# Minibinder changes against PerR

The target is the peroxide-responsive repressor PerR from Bacillota.

Target sequence: MDAIEILKQLKDKGVRFTPQRQAILEFLLGTTTHPTADEIYHHVKAKFPGVSLGTIYNTLNMLKVHGHLLELSYGDMSSRFDGNPHNHYHIVCSKCGKVVDFHRPLIDLSQEAQEKSGFVILGHRLEFYGICPECRQDEVLN

Starting binder sequence: SRARRRRELLRRLYYVSQDIRKTKRFLAANPDGGSEEVRENEYDLREYEAFKAMILAELEELQ

Co-folded model of the target and the binder:
């Protein structure tokens, strides 16, 4: 989903968008680096020197609440953010922390979860944990 | 870790609280609502306060 479609959905829900918020969204959609909030801040500040970290965090939270952002927390590292929370999953190396995307149709268990819990389901997250090729090579040599 | 997450949440709380104070000062200086700028700031304040409430709830769970 591109930025125009997301902006339309959010504006239809009454969310206010500024040029700074649009720049944050565009950066998140254009990268696969899974940036931290500080990395997003430094990128956006180059174009909008007056942007605050408060604006960054509030925008990330708003995108997450509306289902347009995934917050990734692995180990003791700062949270990272993925602007594409749908149509793929993540694979995390348990040895080195490398994160790669795993693209496939989502496994949607929302109806079953609702039936078993009575909750209105707003989303889900799935990630795999394993050993990346580099770390597997080190294990073989050891 | 719980300590790492708590520090991160406190940092977020610090920055959103600065934006709340700035927005409240603007609204106090413009008490006659109705302008587009006032309505935008009223919206922003509600959004910031909701975010702050979420941060505080998570901090309480980490105790």
């Amino acid at each position: 989903m591109d930025a125009i479609e997301i902006l339309k959905q959010l504006k239809d829900k009454g969310v206010r968008f500024t040029p700074q918020r649009q720049a944050i969204l565009e950066f998140l959609l254009g990268t696969t680096t899974h940036p931290t909030a500080d990395e997003i801040y430094h990128h956006v500040k180059a174009k909008f020197p007056g942007v605050s970290l408060g604006t960054i965090y509030n925008t990330l939270n708003m995108l997450k609440v509306h289902g347009h952002l995934l917050e990734l927390s692995y180990g003791d590292m700062s949270s990272r953010f993925d602007g594409n929370p749908h149509n793929h999953y993540h694979i995390v190396c348990s040895k080195c922390g490398k994160v790669v995307d795993f693209h496939r149709p989502l496994i949607d268990l929302s109806q079953e979860a609702q039936e078993k819990s009575g909750f209105v389901i707003l989303g889900h997250r799935l990630e795999f944990y394993g050993i990346c090729p580099e770390c597997r090579q080190d294990e073989v040599l050891n | 870790s719980r300590a790492r997450r708590r520090r991160e949440l406190l940092r977020r709380l610090y920055y959103v609280s600065q934006d709340i104070r700035k927005t409240k000062r603007f609204l106090a200086a413009n008490p006659d609502g109705g302008s587009e700028e006032v309505r935008e700031n009223e919206y922003d304040l509600r959004e910031y306060e909701a975010f702050k409430a979420m941060i505080l709830a998570e901090l309480e769970e980490l105790q």

All structures and outcomes described here are model predictions, and none comes from an experiment.

## Y48S

The Y48S mutant, in the binder's second helix, scores above the starting design. The tyrosine ring rests against target N58, whereas the small serine forms a hydrogen bond with it. Binder E47 loses its own hydrogen bond to N58 at the same time. A compact polar partner seems to suit this asparagine better than a bulky ring does. The mutant becomes the parent sequence, the best design so far and the basis for further changes.

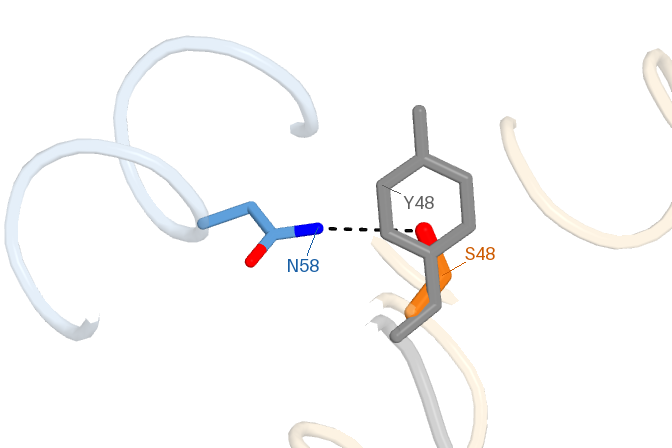
Y48S beside target N58, with the old side chain in gray, the new one in orange and target residues in blue. These views use one predicted model apiece and draw its polar contacts as dashes; the discussion ignores those that don't recur across predictions.

## Y15H

With Y15H in the binder's first helix, predicted binding is essentially unchanged. Tyrosine lies against target L53, and histidine keeps that contact while also touching target Y57. The smaller ring apparently covers the leucine well enough, though the added contact brings no clear benefit. The parent sequence keeps Y15.

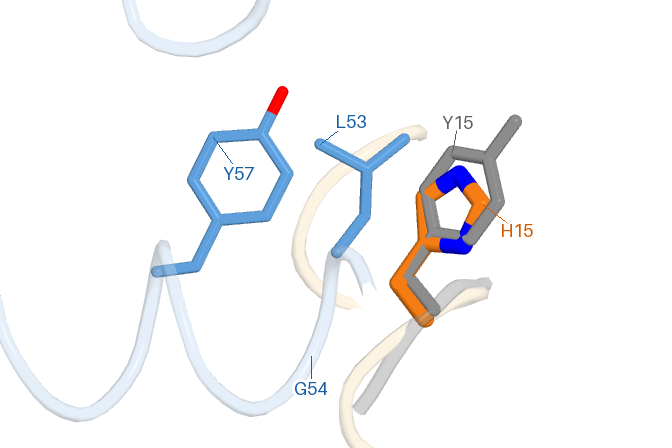
Y15H with target L53, G54 and Y57.

## R12Y

R12Y, also in the first helix, is predicted to destabilize the complex severely. Arginine both leans on target Y57 and forms a salt bridge with target E71. Tyrosine preserves the Y57 contact but has no charge to offer E71, which probably explains much of the drop. Farther away, binder E47 and M54 lose their packing against target N58 and N61, respectively. R12 stays.

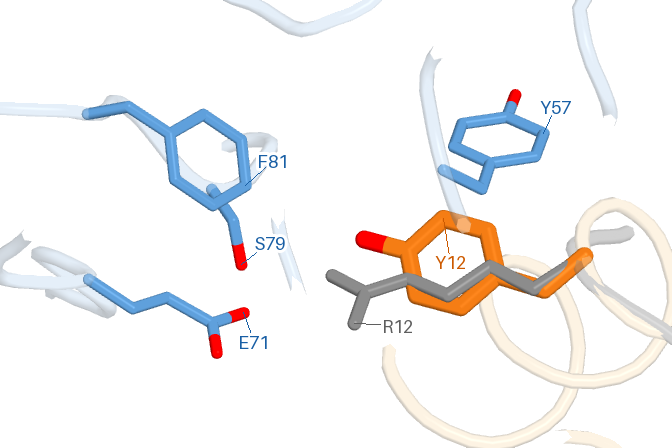
R12Y with target Y57, E71, S79 and F81.

## F51Q

The second-helix mutant F51Q scores far below the parent sequence. Phenylalanine sits against Y57, N58 and N61 along a target helix. With glutamine, the binder cannot be placed reliably, so there are no new contacts to compare. Although these target residues all carry polar groups, they seem to be better served by a broad, flat ring than by a flexible amide. The change is dropped.

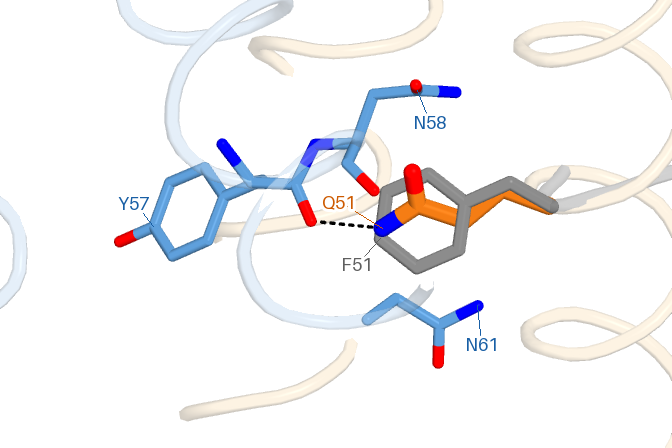
F51Q with target Y57, N58 and N61.

## E47K

Predicted binding is greatly reduced by E47K. This second-helix glutamate forms a salt bridge with target R21 and lies against target N58. The lysine mutant yields no trustworthy binding arrangement. A likely reason is that reversing the charge turns attraction to R21 into repulsion. The parent sequence retains E47.

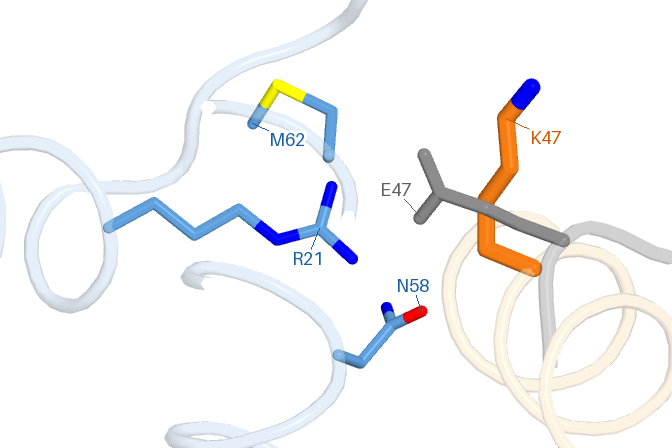
E47K with target R21, N58 and M62.

## Y15N

Y15N underperforms in silico by a wide margin. The first-helix tyrosine covers target L53, and with asparagine in its place the binder's position becomes uncertain. Since histidine is tolerated here, the requirement looks like a ring large enough to cover the leucine, which a short polar amide cannot supply. Asparagine is also a relatively poor helix former. Y15 remains.

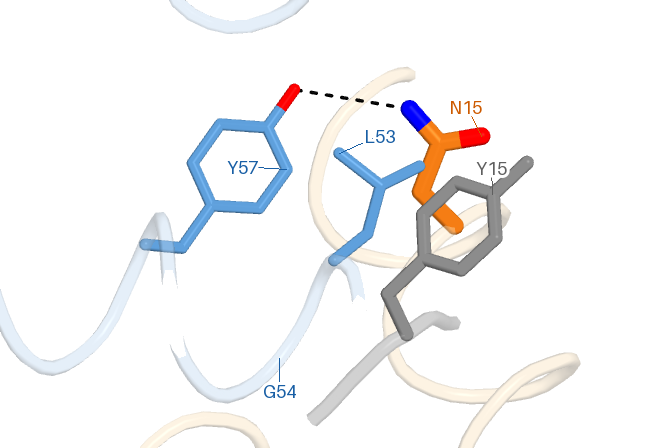
Y15N with target L53, G54 and Y57.

## D19N

Despite barely altering the side chain's shape, D19N scores far below the parent sequence. In the binder's first helix, aspartate hydrogen-bonds to target S52 and to the backbone of T55, while resting against G54. Asparagine keeps the S52 and G54 contacts but loses the bond to T55. These residues lie around the start of a target helix, where exposed backbone NH groups generally favor a negative charge, so a neutral amide is plausibly a weaker partner.

Elsewhere, binder Y43 loses a hydrogen bond to the backbone of target G14, and binder E47 and M54 lose packing against target N58 and N61. A new backbone hydrogen bond between binder S1 and target G75 does not make up the difference. D19 is kept.

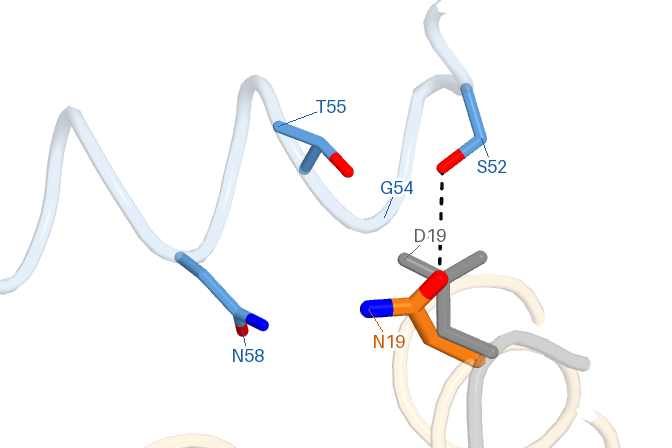
D19N with target S52, G54, T55 and N58.

## E8R

E8R is predicted to destabilize the complex strongly. The first-helix glutamate sits close to target E71, an apparently unfavorable pairing of like charges, but it also hydrogen-bonds to target S79. Arginine could in principle pair with E71, yet this mutant has no dependable docked structure. The S79 bond may matter more than the repulsion, and the change also crowds another positive charge among binder R4, R5, R11 and R12. The parent sequence keeps E8.

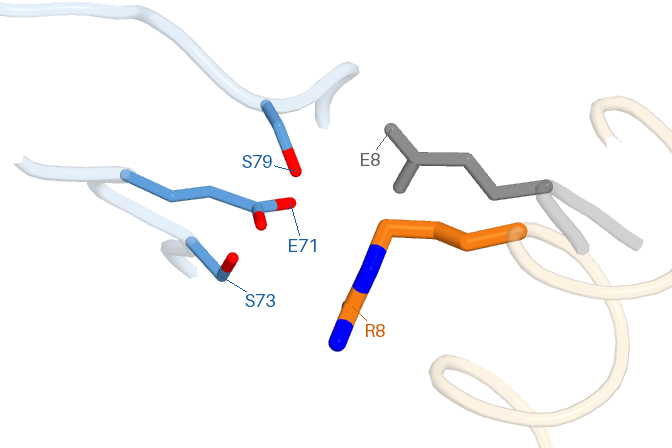
E8R with target E71, S73 and S79.

## D44F

The D44F mutant, in the second helix, outperforms the parent sequence in silico. Aspartate forms a salt bridge with target R16, while phenylalanine only grazes target T55 and N58. Binder E36 picks up a salt bridge with R16, although binder R39 also comes near that like charge and binder Y43 loses its hydrogen bond to the backbone of target G14.

The ring's slight contacts do not explain the gain, but the result shows that position 44 need not be acidic. D44F is carried forward alongside Y48S.

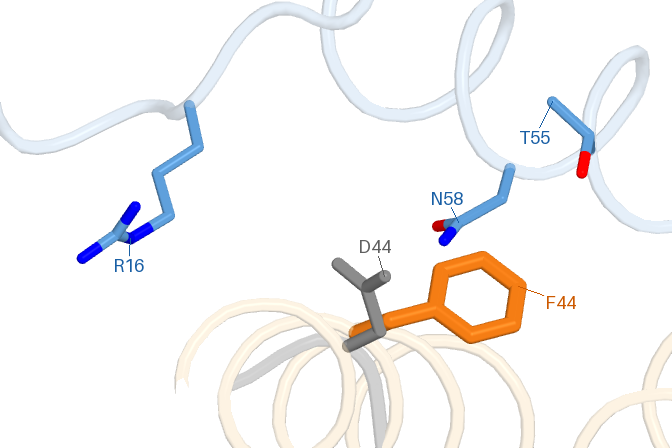
D44F with target R16, T55 and N58.

## R11Q

With R11Q, predicted binding is reduced. The first-helix arginine forms a salt bridge with target D38 and a hydrogen bond with target Y57. Glutamine, shorter and neutral, makes neither and only brushes Y57. The salt bridge between binder E40 and target R16 also disappears. Arginine's reach and charge appear useful here, although the penalty is smaller than for replacing its neighbor R12 with tyrosine. R11 stays.

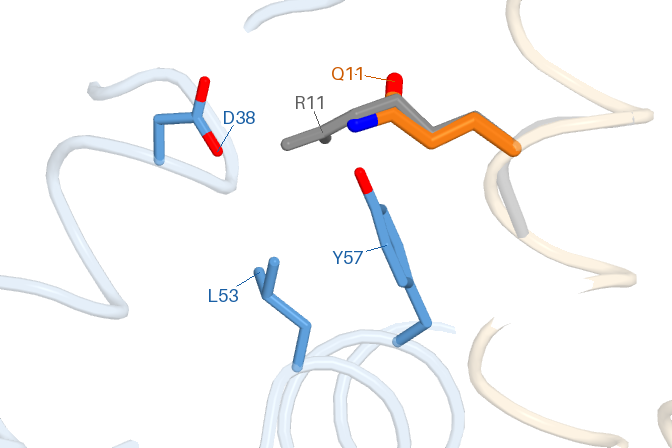
R11Q with target D38, L53 and Y57.

## S48N

S48N is predicted to stabilize the complex. In the parent sequence, which now contains F44, this second-helix serine makes only marginal contact with target N58. Asparagine reaches a little farther and restores a hydrogen bond. Binder F44 also settles against target R16, T18 and R21, while binder R39 no longer crowds R16 and binder E40 loses its salt bridge to it.

The gain may come from the new hydrogen bond, the better-seated ring or both. The parent sequence now carries F44 and N48.

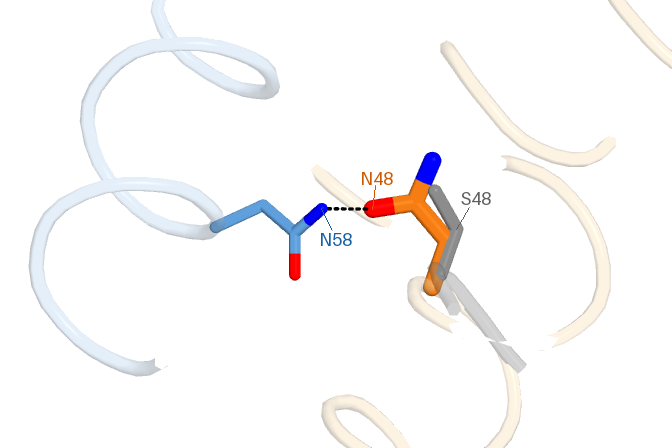
S48N with target N58.

## F44G

F44G scores far below the parent sequence. The second-helix ring lies against target R16, T18 and R21, and glycine removes all of that packing. The binder shifts on the target, with G44 making a backbone hydrogen bond to target S52.

In the shifted arrangement, binder R7, D19 and E47 gain contacts with target D76, L53 and G54, respectively, while binder S1 and R4 lose contacts with D76. Both aspartate and phenylalanine support the original placement, so having no side chain may be the problem, together with glycine's tendency to loosen a helix. F44 is retained.

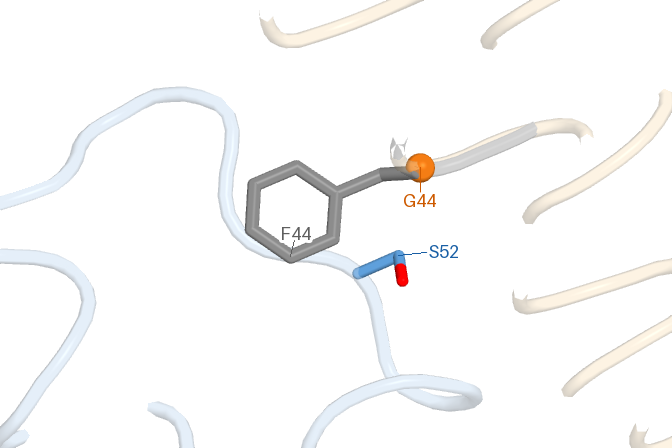
F44G with target S52, showing the old binder laid onto the new pose.

## R4F

Predicted binding holds steady with R4F. Near the start of the first helix, arginine rests against D76 and M77 in a target loop. Phenylalanine touches the same residues and adds target S78, while binder R39 moves near target R16. The position seems to supply surface contact without needing a positive charge. With no clear gain, the parent sequence keeps R4.

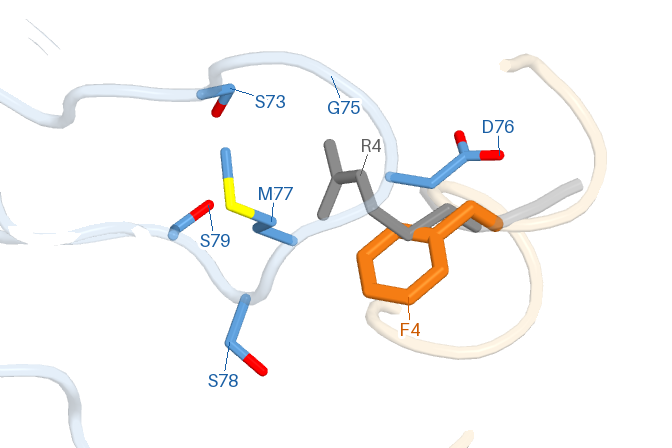
R4F with target S73 and the loop from G75 to S79.

## E36P

The E36P mutant scores level with the parent sequence. Glutamate, early in the second helix, forms a salt bridge with target R16, whereas proline makes no lasting contact with the target. That bridge therefore appears dispensable. Proline is often accommodated in the first turn of a helix, which may explain why it does no evident harm. The change is not adopted.

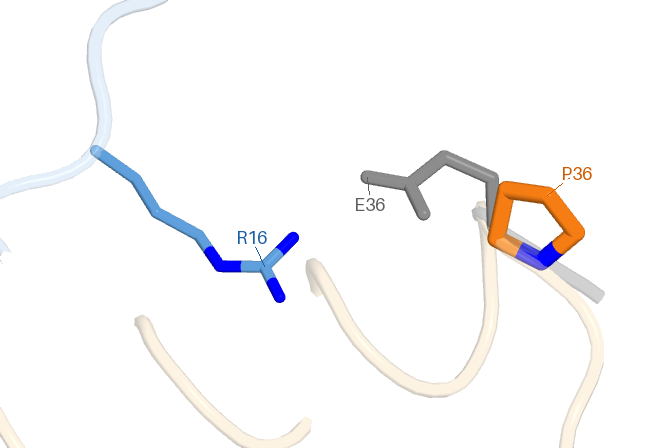
E36P with target R16.

## E8L

E8L sharply reduces predicted binding. In the current parent sequence, this first-helix glutamate hydrogen-bonds to both the side chain and the backbone of target S79. Leucine removes the like-charge pairing with target E71, but it cannot form those bonds and hardly reaches S79. Taken with E8R, this suggests that accepting hydrogen bonds from S79 is worth more than relieving the nearby repulsion. E8 remains.

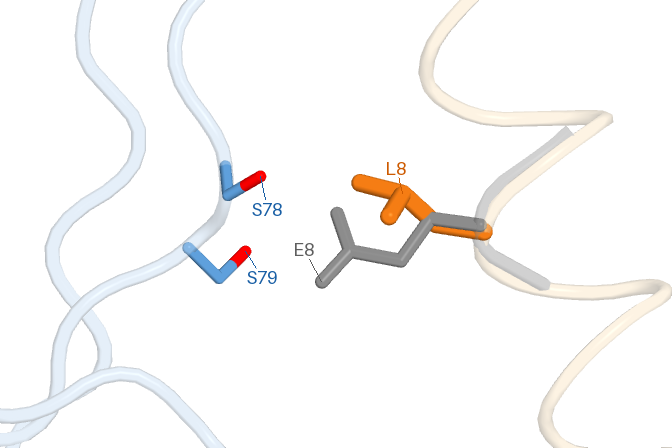
E8L with target S78 and S79.

## S1N

S1N neither outperforms nor underperforms in silico. At the binder's N-terminus, serine hydrogen-bonds to target D76 through both its backbone and its side chain. Asparagine keeps a side-chain bond but loses the backbone one, and binder R39 again approaches target R16. Either small polar residue seems adequate at this edge of the interface. The parent sequence keeps S1.

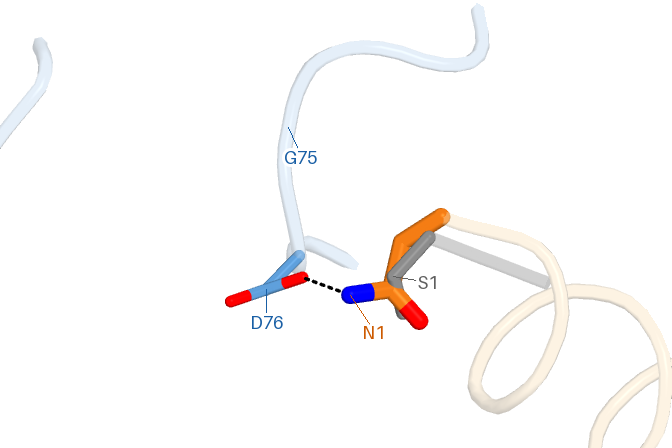
S1N with target G75 and D76.

## E36N

Predicted binding is about the same with E36N. The second-helix glutamate's salt bridge to target R16 is lost, and asparagine finds no consistent target partner. This agrees with E36P: chemically different replacements both give up the bridge at no clear cost, perhaps because binder Y43 and F44 already lie against R16. E36 stays.

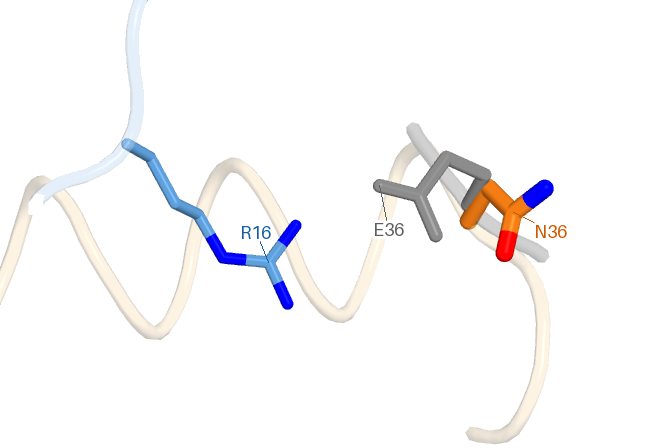
E36N with target R16.

## Y15N with F44 and N48

Applied to the updated parent sequence, Y15N again scores far below it. Tyrosine still covers target L53, and the asparagine mutant again cannot be positioned with confidence. The changes in the binder's second helix evidently do not compensate for losing this ring in the first. Y15 is kept.

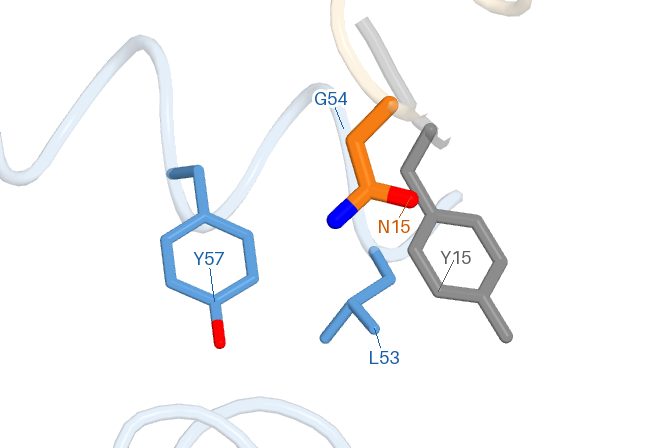
Y15N with target L53, G54 and Y57.

## R12L

The R12L mutant underperforms heavily in silico. Like tyrosine at this first-helix position, leucine maintains contact with target Y57 but gives up arginine's salt bridge to target E71. Binder Y15 gains contact with Y57, while binder E8 loses its hydrogen bond to the backbone of target S79. With both aromatic and aliphatic replacements faring poorly, the positive charge is the likely requirement. R12 is retained.

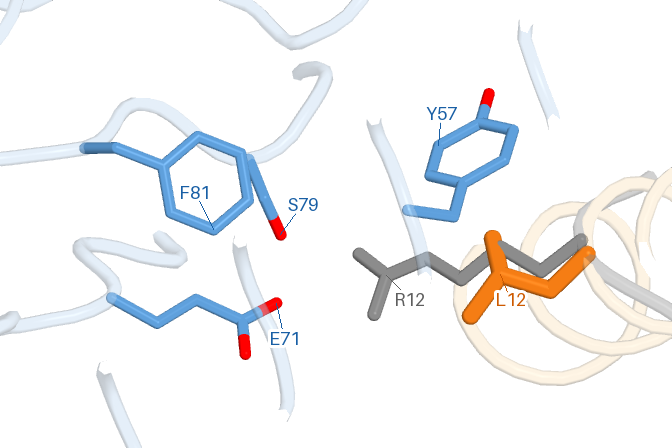
R12L with target Y57, E71, S79 and F81.

## D44F and Y48N combined

The best design overall differs from the start by D44F and Y48N, the latter reached through serine. It scores far above the starting design, and its interface is predicted with confidence.

Final binder sequence: SRARRRRELLRRLYYVSQDIRKTKRFLAANPDGGSEEVRENEYFLRENEAFKAMILAELEELQ

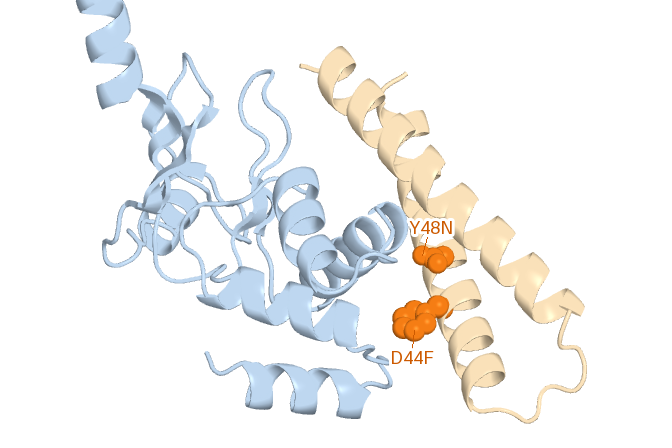
The whole final complex, with the target in pale blue, the binder in pale orange and the changed side chains F44 and N48 as orange spheres.

## What PerR wants from a binder

On the binder's first helix, the predictions favor specific polar partners: R12 for target E71, R11 for target D38 and Y57, E8 for target S79, and D19 for target S52 and the T55 backbone. Position 15 needs a ring over target L53, with tyrosine and histidine performing alike.

On the second helix, they favor acidic E47 opposite target R21 and aromatic F51 against target Y57, N58 and N61. Phenylalanine at 44 lies against target R16, T18 and R21 when paired with asparagine at 48, which hydrogen-bonds to target N58. Binder positions 1, 4 and 36 tolerate the replacements tried. Binder R5, Y43 and M54 also contact the target, but their importance is untested.

The predictions argue against removing the charge at binder positions 11, 12 or 19, reversing it at 8 or 47, putting leucine at 8, trading the rings at 15 or 51 for amides, or placing glycine at 44. Contacts need to be weighed individually: the salt bridge from binder E36 appears expendable, while E8 is favored despite sitting beside a like charge.